Shaping a minibinder against a bacterial Zn-ribbon OB-fold protein

A tryptophan at the end of a largely hydrophobic strand is the most distinctive residue of this site on a bacterial Zn-ribbon domain-containing OB-fold protein. The starting design was a 93-residue minibinder. Every structure and outcome here reflects a prediction model's view of the interface, and none came from the lab.

Target sequence: MSLIERYQKTTDIGYWEGQIPMSYIYTAGRAGEKFFRELINGKIFGSKCDACKTIYVPAKIFCEKCFARLEDKYLDVGTKGKVYTFTQCYETYEGIRKEKPSVVAVIKIDGTQGFLVHWLGEIDFEKVSIGMPVEAVFKPKKDREGSILDIKYFKPVK

Starting binder: GKVKVEFDADISDKFKSMFEEIAKKLEELIDDDDKDIIIKIHKDGDDKDDKKFKRALIQIILDLASLEKDGGLDDYLYIMLNNFLNEILNSES

Folding the sequences together gives this model.
Amino acid sequence: MSLIERYQKTTDIGYWEGQIPMSYIYTAGRAGEKFFRELINGKIFGSKCDACKTIYVPAKIFCEKCFARLEDKYLDVGTKGKVYTFTQCYETYEGIRKEKPSVVAVIKIDGTQGFLVHWLGEIDFEKVSIGMPVEAVFKPKKDREGSILDIKYFKPVK
Amino acid sequence: GKVKVEFDADISDKFKSMFEEIAKKLEELIDDDDKDIIIKIHKDGDDKDDKKFKRALIQIILDLASLEKDGGLDDYLYIMLNNFLNEILNSES
Repeated sequence: MSLIERYQKTTDIGYWEGQIPMSYIYTAGRAGEKFFRELINGKIFGSKCDACKTIYVPAKIFCEKCFARLEDKYLDVGTKGKVYTFTQCYETYEGIRKEKPSVVAVIKIDGTQGFLVHWLGEIDFEKVSIGMPVEAVFKPKKDREGSILDIKYFKPVK
Repeated sequence: GKVKVEFDADISDKFKSMFEEIAKKLEELIDDDDKDIIIKIHKDGDDKDDKKFKRALIQIILDLASLEKDGGLDDYLYIMLNNFLNEILNSES
């Protein structure tokens, strides 16, 4: 049994207040801007630390292990990955029950140490499995805005 | 609506801060006063059951990412969720 399956429970018990330095996190920095800008070109960008060989996805401005700066170490990591884990979502945000679920997955990007979360598409939801190879499907270029939604979903690779 | 995170286990301040940031951002993005989300984080055992705990944290991220309103994959929320996801998945057990 999952330890935390009741995250949307409606009980109004227990809350805490904390201060979070949101501005620090909200600035994606140059690496984040590079990542989103390259989505317009149908590319997924990461950054590679030459010292420890870690390839971060999305791109980062410094290596968290080696503290090296990575601002000039961006690279195209391709659009392929494997399903690391997934969930089936039978309800919309408004609580409307769906006949067929949408599938959201964590995707390990091939050749990197990075993971992306996104929808799966062009799938038989009953046949989605861990380890399944997938690739990103982008919107038509005229519709891209430099946003994560420029990727429509990841689809199975035959 | 309100997004609250409840911890009934001793977890690192880093993970607490990450979930607090996610909850606060989701509150800014959720515009429906009739919808509350309560994320309960329970660790059953010591830190060496990290595999189960990591799976629970990843499931929370997946469920947050499945929110289809503008906030579910908003660029700021996306970066926050992906940074947290990669922290969880690339930390050693």

At the start, the binder's second helix laid Leu62 against the target's strands around Val104 and Val106, near that tryptophan, Trp119. Its third helix followed the target's Phe115 to Val117, with Tyr78, Asn82 and Asn86 hydrogen bonding to the backbone. Its first helix met the target's Trp16, Ile20 and Met22. Each mutant was built on the best design so far and compared with it. All swaps were in the binder.

1. With arginine in place of Glu68, in the second helix, predicted affinity was about unchanged. Glutamate had grazed the target's Tyr93 and Trp119, whereas arginine rested against Trp119. Arginine often suits an aromatic face, but the binder shifted and its Leu62 left the target's Phe86, perhaps offsetting any gain. The swap was not kept.

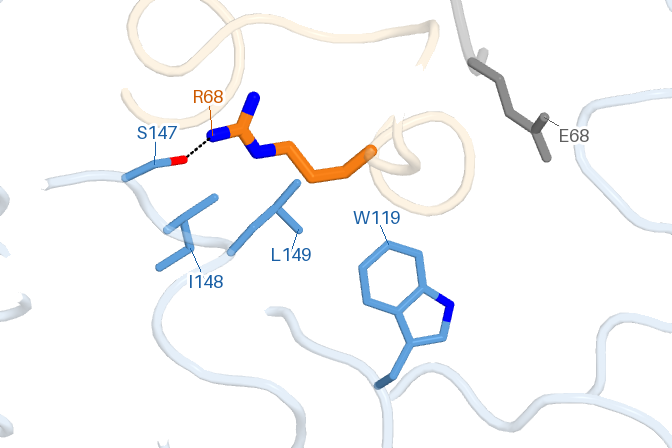
Arginine in place of Glu68 near the target's Trp119 and Leu149, with the old binder laid onto the new pose, the old side chain gray, the new one orange and target residues blue. Each close-up shows one of several predicted models, with close polar atoms joined by dashes; only those that persist from model to model count as bonds in the text.

2. Tyrosine in place of Lys25 and serine in place of Asp63 scored level with the starting design, which remained the best. Position 25, in the first helix, lost a faint touch on the target's Met22. In the second helix, the shorter serine gave up aspartate's hydrogen bond and packing with the target's Tyr7, suggesting that this contact was dispensable.

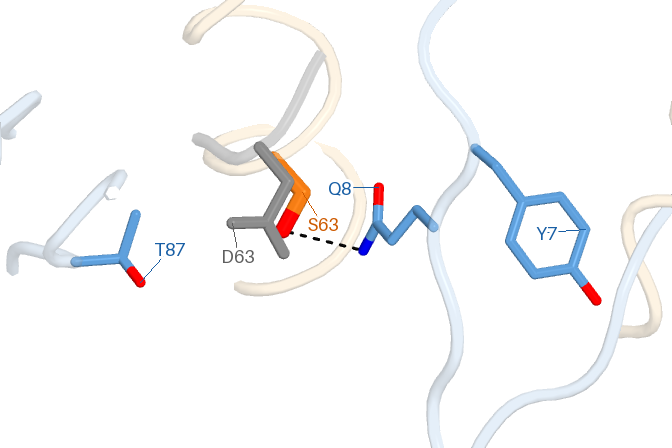
Serine in place of Asp63, with the target's Tyr7, Gln8 and Thr87.

3. Arginine in place of Lys24 and isoleucine in place of Glu28, both in the first helix, left the modelled interface no better or worse. Arginine lost lysine's contact with the target's Met22, and position 28 had no stable partner before or after. The binder's Glu20 also left the target's Trp16, so these first-helix contacts seemed to matter little. Neither swap was retained.

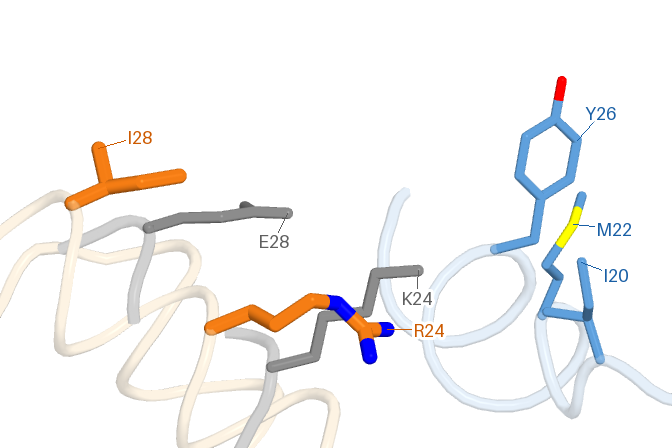
Arginine in place of Lys24 and isoleucine in place of Glu28, with the target's Ile20, Met22 and Tyr26.

4. Lysine in place of Ser17 and glutamine in place of Glu68 made no real difference to predicted affinity and were set aside. Position 17, in the first helix, lost its glancing contact with the target's Ile20. Glutamine settled against the target's Trp119 as arginine had, again without evident benefit.

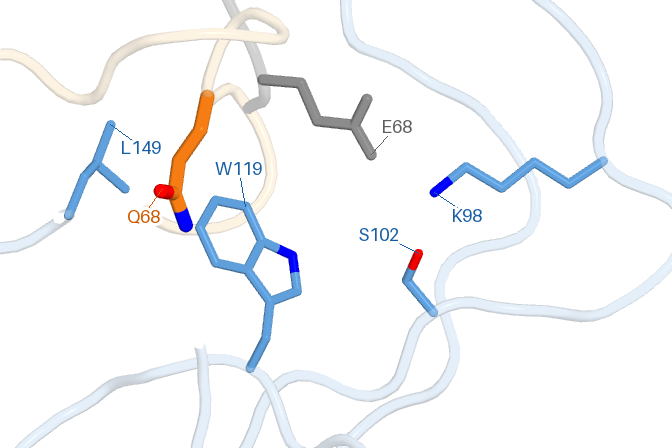
Glutamine in place of Glu68, with the target's Lys98, Ser102, Trp119 and Leu149.

5. Isoleucine in place of Glu21 and arginine in place of Lys52 scored about the same as the starting design, which stayed in front. As the binder moved, position 21 exchanged the target's Ile20 and Met22 for Ile25, and the binder's Leu62 lost the target's Phe86. One hydrophobic contact had largely replaced another. Position 52, in the second helix, held no lasting contact either way.

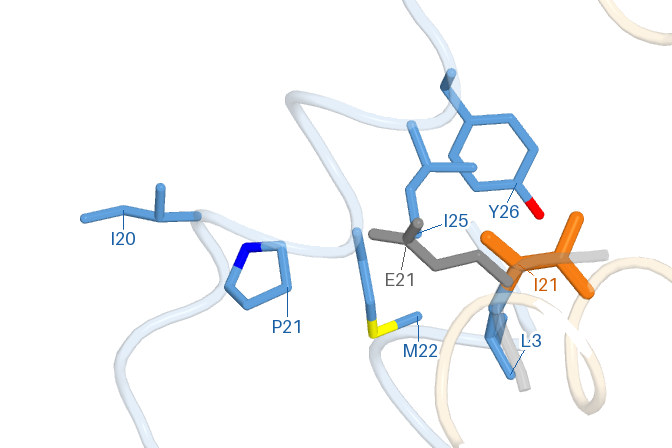
Isoleucine in place of Glu21, with the target's Ile20, Met22, Ile25 and Tyr26.

6. With glutamate in place of Tyr78 and methionine in place of Asn86, both in the third helix, predicted affinity decreased and the mutant was dropped. Tyrosine had leaned on the target's Val117 and Ile148 and hydrogen bonded to the Val117 backbone, while asparagine had bonded to the Phe115 backbone. The mutant could not be placed reliably. Either a charge among hydrophobic residues or the loss of asparagine's amide could have been responsible.

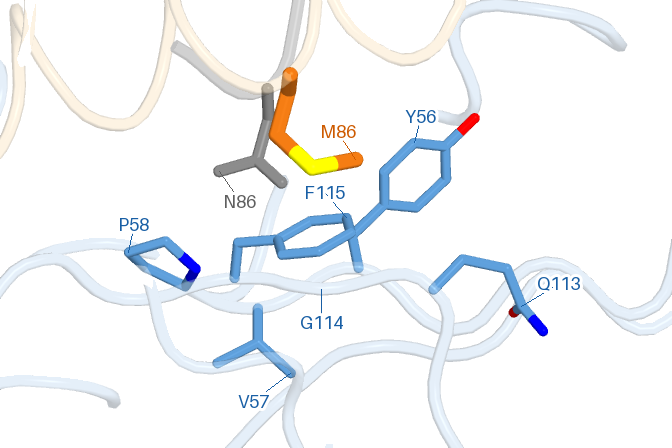
Methionine in place of Asn86, with the target's Pro58, Gln113, Gly114 and Phe115.

7. Methionine in place of Leu85, in the third helix, left predicted affinity steady and was not adopted. Leucine had touched the target's Val106 and Phe115, and methionine touched Val106 and Val117. This nonpolar patch apparently accepted either hydrophobic shape.

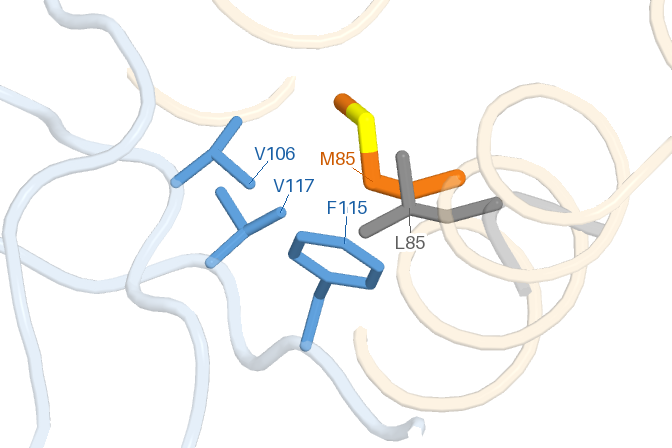
Methionine in place of Leu85, with the target's Val106, Phe115 and Val117.

8. Glutamate in place of Lys24 and leucine in place of Phe84 scored above the starting design, and this mutant became the best design so far. Position 24 lost the target's Met22, and the binder's Glu20 lost Trp16. Position 84, in the third helix, had no regular target contact as either residue. The pose changed, but the contacts did not explain the gain, and neither swap can be credited alone.

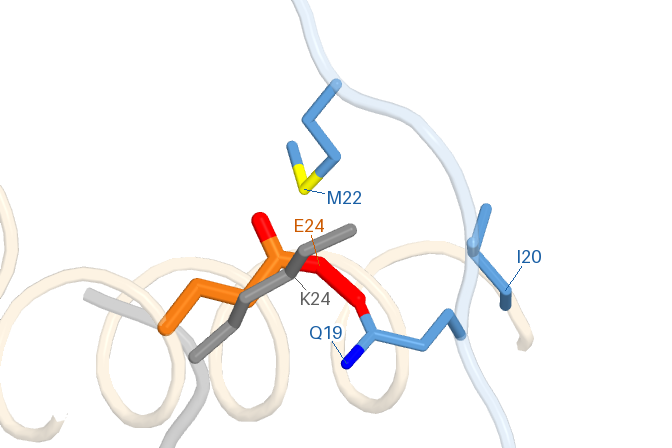
Glutamate in place of Lys24, with the target's Gln19, Ile20 and Met22.

9. Glycine in place of Ala56, in the second helix, tied with the best design so far. Neither residue made a consistent target contact, although the pose shifted. Glycine usually makes a helix less stable, but no cost showed here. Alanine stayed.

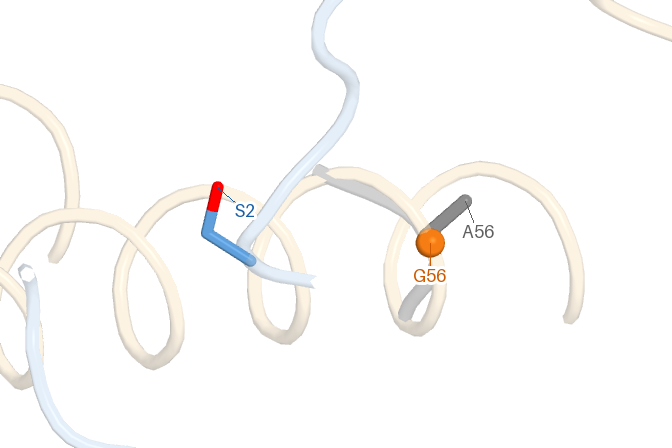
Glycine in place of Ala56, with the target's Ser2.

10. The modelled interface deteriorated with leucine in place of Ile38 and threonine in place of Leu89, and both were discarded. The new leucine, in the second strand, only brushed the target's Tyr7 and Gln8. Leu89, in the third helix, had lain against the target's Tyr84 and Phe115, but threonine reached only Phe115. The binder's Leu73 gained the target's Trp119, while its Gln59 lost a hydrogen bond to Thr87. A smaller, more polar residue may have covered the aromatic patch poorly, though the swaps were not separated.

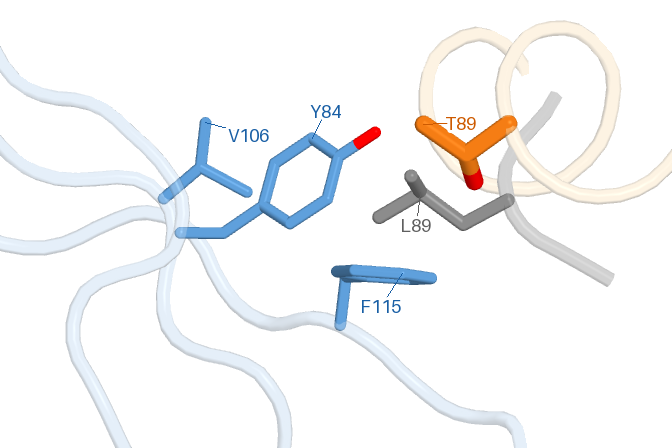
Threonine in place of Leu89, with the target's Tyr84, Val106 and Phe115.

11. Serine in place of Gln59 and valine in place of Tyr78 scored far below the best design so far and were abandoned. Glutamine, in the second helix, had hydrogen bonded to the target's Thr87, and tyrosine had rested on Ile148. No dependable pose emerged for the mutant. Both side chains were shorter and may have fallen short of their partners. Like mutant 6, this hinted that position 78 needed bulk, without isolating it.

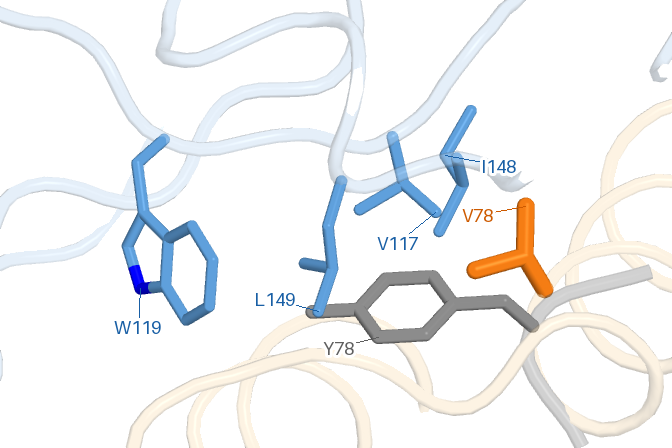
Valine in place of Tyr78, with the target's Val117, Trp119, Ile148 and Leu149.

12. Valine in place of Gly71 and phenylalanine in place of Leu89 left predicted affinity much as it was, so neither went forward. Valine, in the second helix, found the target's Tyr93, and phenylalanine kept both Tyr84 and Phe115. The binder's Asp70 gained the target's Thr92, but its Gln59 and Asn90 lost hydrogen bonds and its Asn86 stopped packing on Phe115. Gains and losses may have balanced.

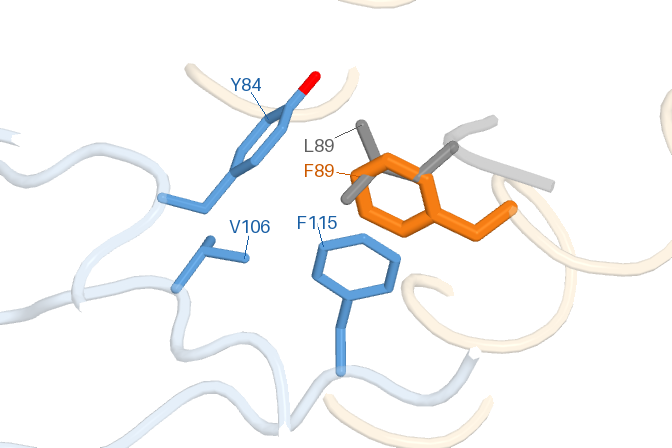
Phenylalanine in place of Leu89, with the target's Tyr84, Val106 and Phe115.

13. With methionine in place of Lys69, in the second helix, predicted affinity increased greatly, giving a new best design so far. Lysine had by then no stable target contact, whereas methionine nestled against the target's His118, Trp119 and Leu149. Similar in length but uncharged, it could probably enter this nonpolar spot without the cost of burying a charge. The binder also resettled, and its Asp70 gained the target's Thr92 and a hydrogen bond to the Tyr93 backbone. Its Leu62 traded the target's Val104 and Ala105 for Val117, and its Leu85 left Phe115.

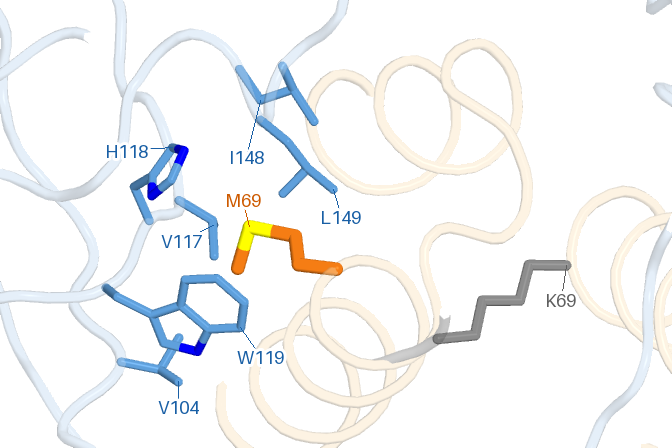
Methionine in place of Lys69, with the old binder laid onto the new pose and the target's His118, Trp119 and Leu149.

14. Tryptophan in place of Tyr78 and isoleucine in place of Leu89 improved the modelled interface, and both were carried forward. Tryptophan preserved tyrosine's contacts with the target's Val117 and Ile148, including the backbone hydrogen bond, and extended to Phe35, Phe36, Pro58 and Leu116. Isoleucine kept Tyr84 and Phe115. The binder's second helix gained packing on the target's Thr87, Cys89 and Val104, while its Leu62 and Leu85 left Val117 and its Asn90 lost a hydrogen bond. Fuller occupation of a hydrophobic pocket by the larger ring is a plausible reason, although tryptophan was never tried alone.

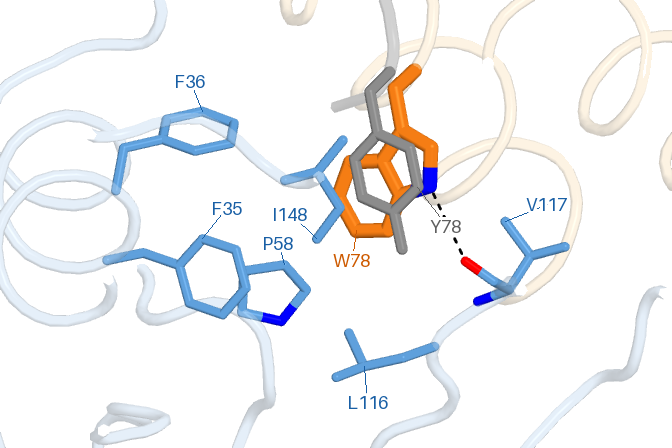
Tryptophan in place of Tyr78, with the target's Phe35, Phe36, Pro58, Leu116, Val117 and Ile148.

15. Arginine in place of Asn90, in the third helix, scored on a par with the best design so far and was not kept. Asparagine had skimmed the target's Gln113 and Phe115. Arginine lay against Tyr56, formed a salt bridge with Glu64 and hydrogen bonded to the Gln113 backbone, while the binder's Ser66 lost Val104. Polar contacts at an interface's edge compete with water, which may explain their small return.

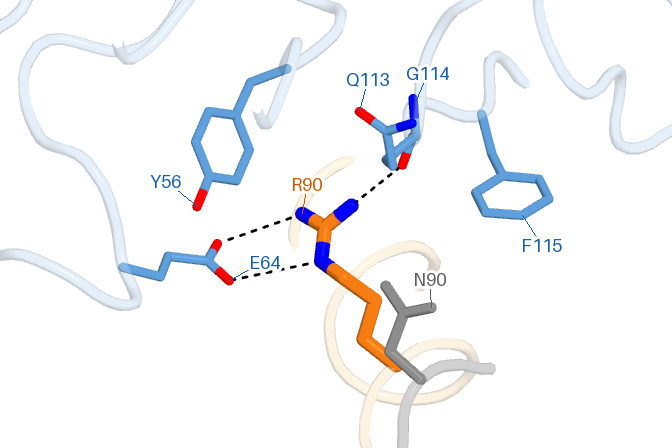
Arginine in place of Asn90, with the target's Tyr56, Glu64 and Gln113.

16. Predicted affinity decreased with glutamate in place of Asp70, in the second helix, so aspartate stayed. Aspartate had fitted against the target's Thr92 and Tyr93 and bonded to the Tyr93 backbone, despite the like charge of nearby Glu94. The longer glutamate instead touched Cys89, bonded to Ser102 and formed a salt bridge with Lys98. Further salt bridges appeared elsewhere, but the binder's Lys35 lost the target's Tyr93 and its Gln59 lost packing on Thr87. The hold on the Tyr93 loop seemed worth more than the new charge pairs.

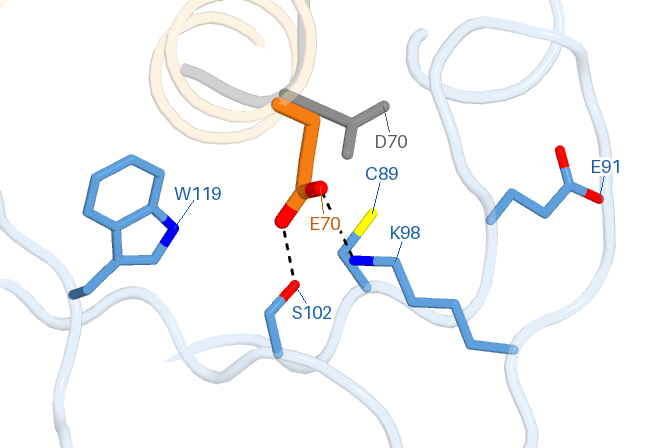
Glutamate in place of Asp70, with the old binder laid onto the new pose and the target's Cys89, Lys98 and Ser102.

17. Alanine in place of Leu29 and glutamine in place of Ser66 neither raised nor lowered predicted affinity appreciably, and both were left behind. Position 29 had no settled target contact in either form. Glutamine, in the second helix, kept serine's contacts with the target's Cys89, Val104 and Trp119 and added a hydrogen bond to Trp119. There was apparently room for it, but the pair brought no net gain.

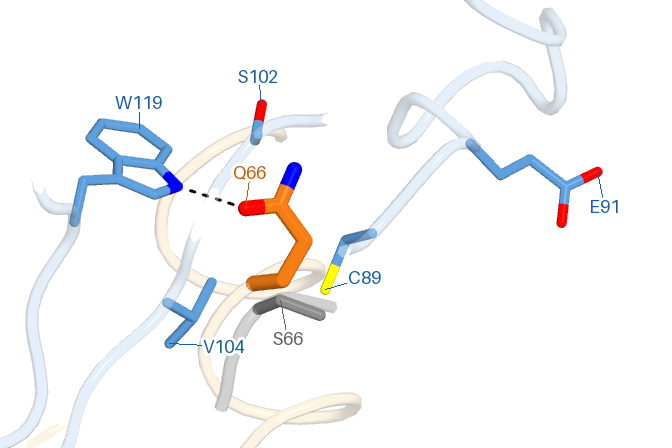
Glutamine in place of Ser66, with the target's Cys89, Val104 and Trp119.

18. With phenylalanine in place of Ile39, in the second strand, the modelled interface deteriorated sharply and the swap was rejected. Isoleucine had only grazed the target's Glu5, and phenylalanine found no stable partner. The binder moved and its Lys35 lost packing on the target's Tyr93. These changes hardly account for so large a drop, and the ring may have disturbed the binder's own packing.

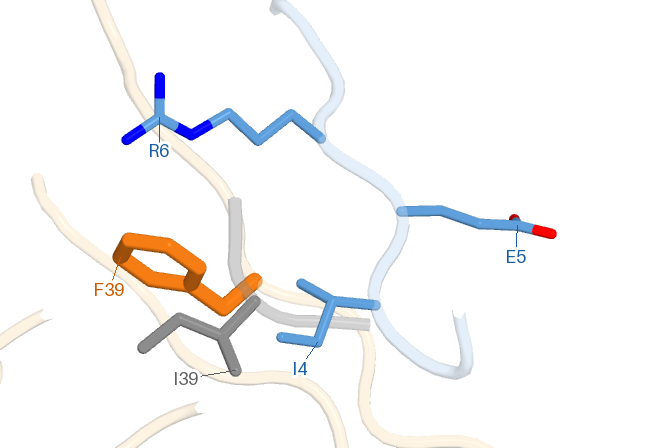
Phenylalanine in place of Ile39, with the target's Ile4, Glu5 and Arg6.

The overall best was mutant 14, which scored far above the starting design and had a confidently predicted interface. It carried glutamate in place of Lys24, methionine in place of Lys69, tryptophan in place of Tyr78, leucine in place of Phe84 and isoleucine in place of Leu89.

Final binder: GKVKVEFDADISDKFKSMFEEIAEKLEELIDDDDKDIIIKIHKDGDDKDDKKFKRALIQIILDLASLEMDGGLDDYLWIMLNNLLNEIINSES

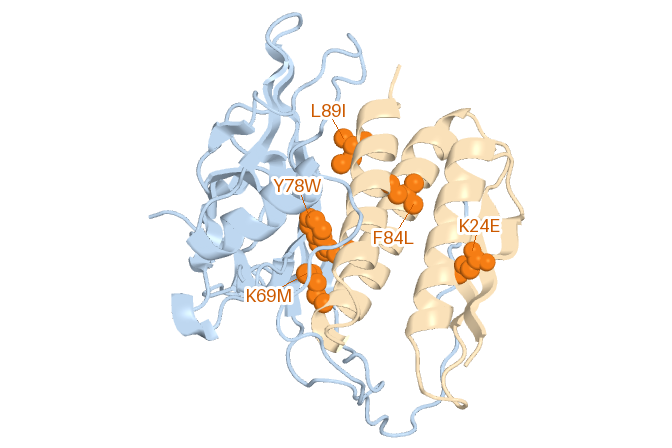
The final complex, with the target pale blue, the binder pale orange and the side chains that differ from the start as orange spheres.

The predictions favored a binder whose second and third helices filled the target's hydrophobic surface. The clearest preference was for methionine over lysine at binder position 69, against the target's His118, Trp119 and Leu149. Position 78 appeared to want a large aromatic able to reach the target's Phe35 and Phe36 while bonding to the Val117 backbone. Hydrophobic residues at binder positions 62, 85 and 89 covered the target's Val106, Tyr84 and Phe115.

Polar anchors completed the modelled interface. The binder's Asp70 held the target's Tyr93 loop, its Gln59 bonded to Thr87, its Asp75 to Ser147, and its Asn82 and Asn86 to the strand backbone. The predictions argued against glutamate at 70 and phenylalanine at 39 and, less directly because those swaps came in pairs, against a small or charged residue at 78 and threonine at 89. New salt bridges at the edge brought no predicted benefit.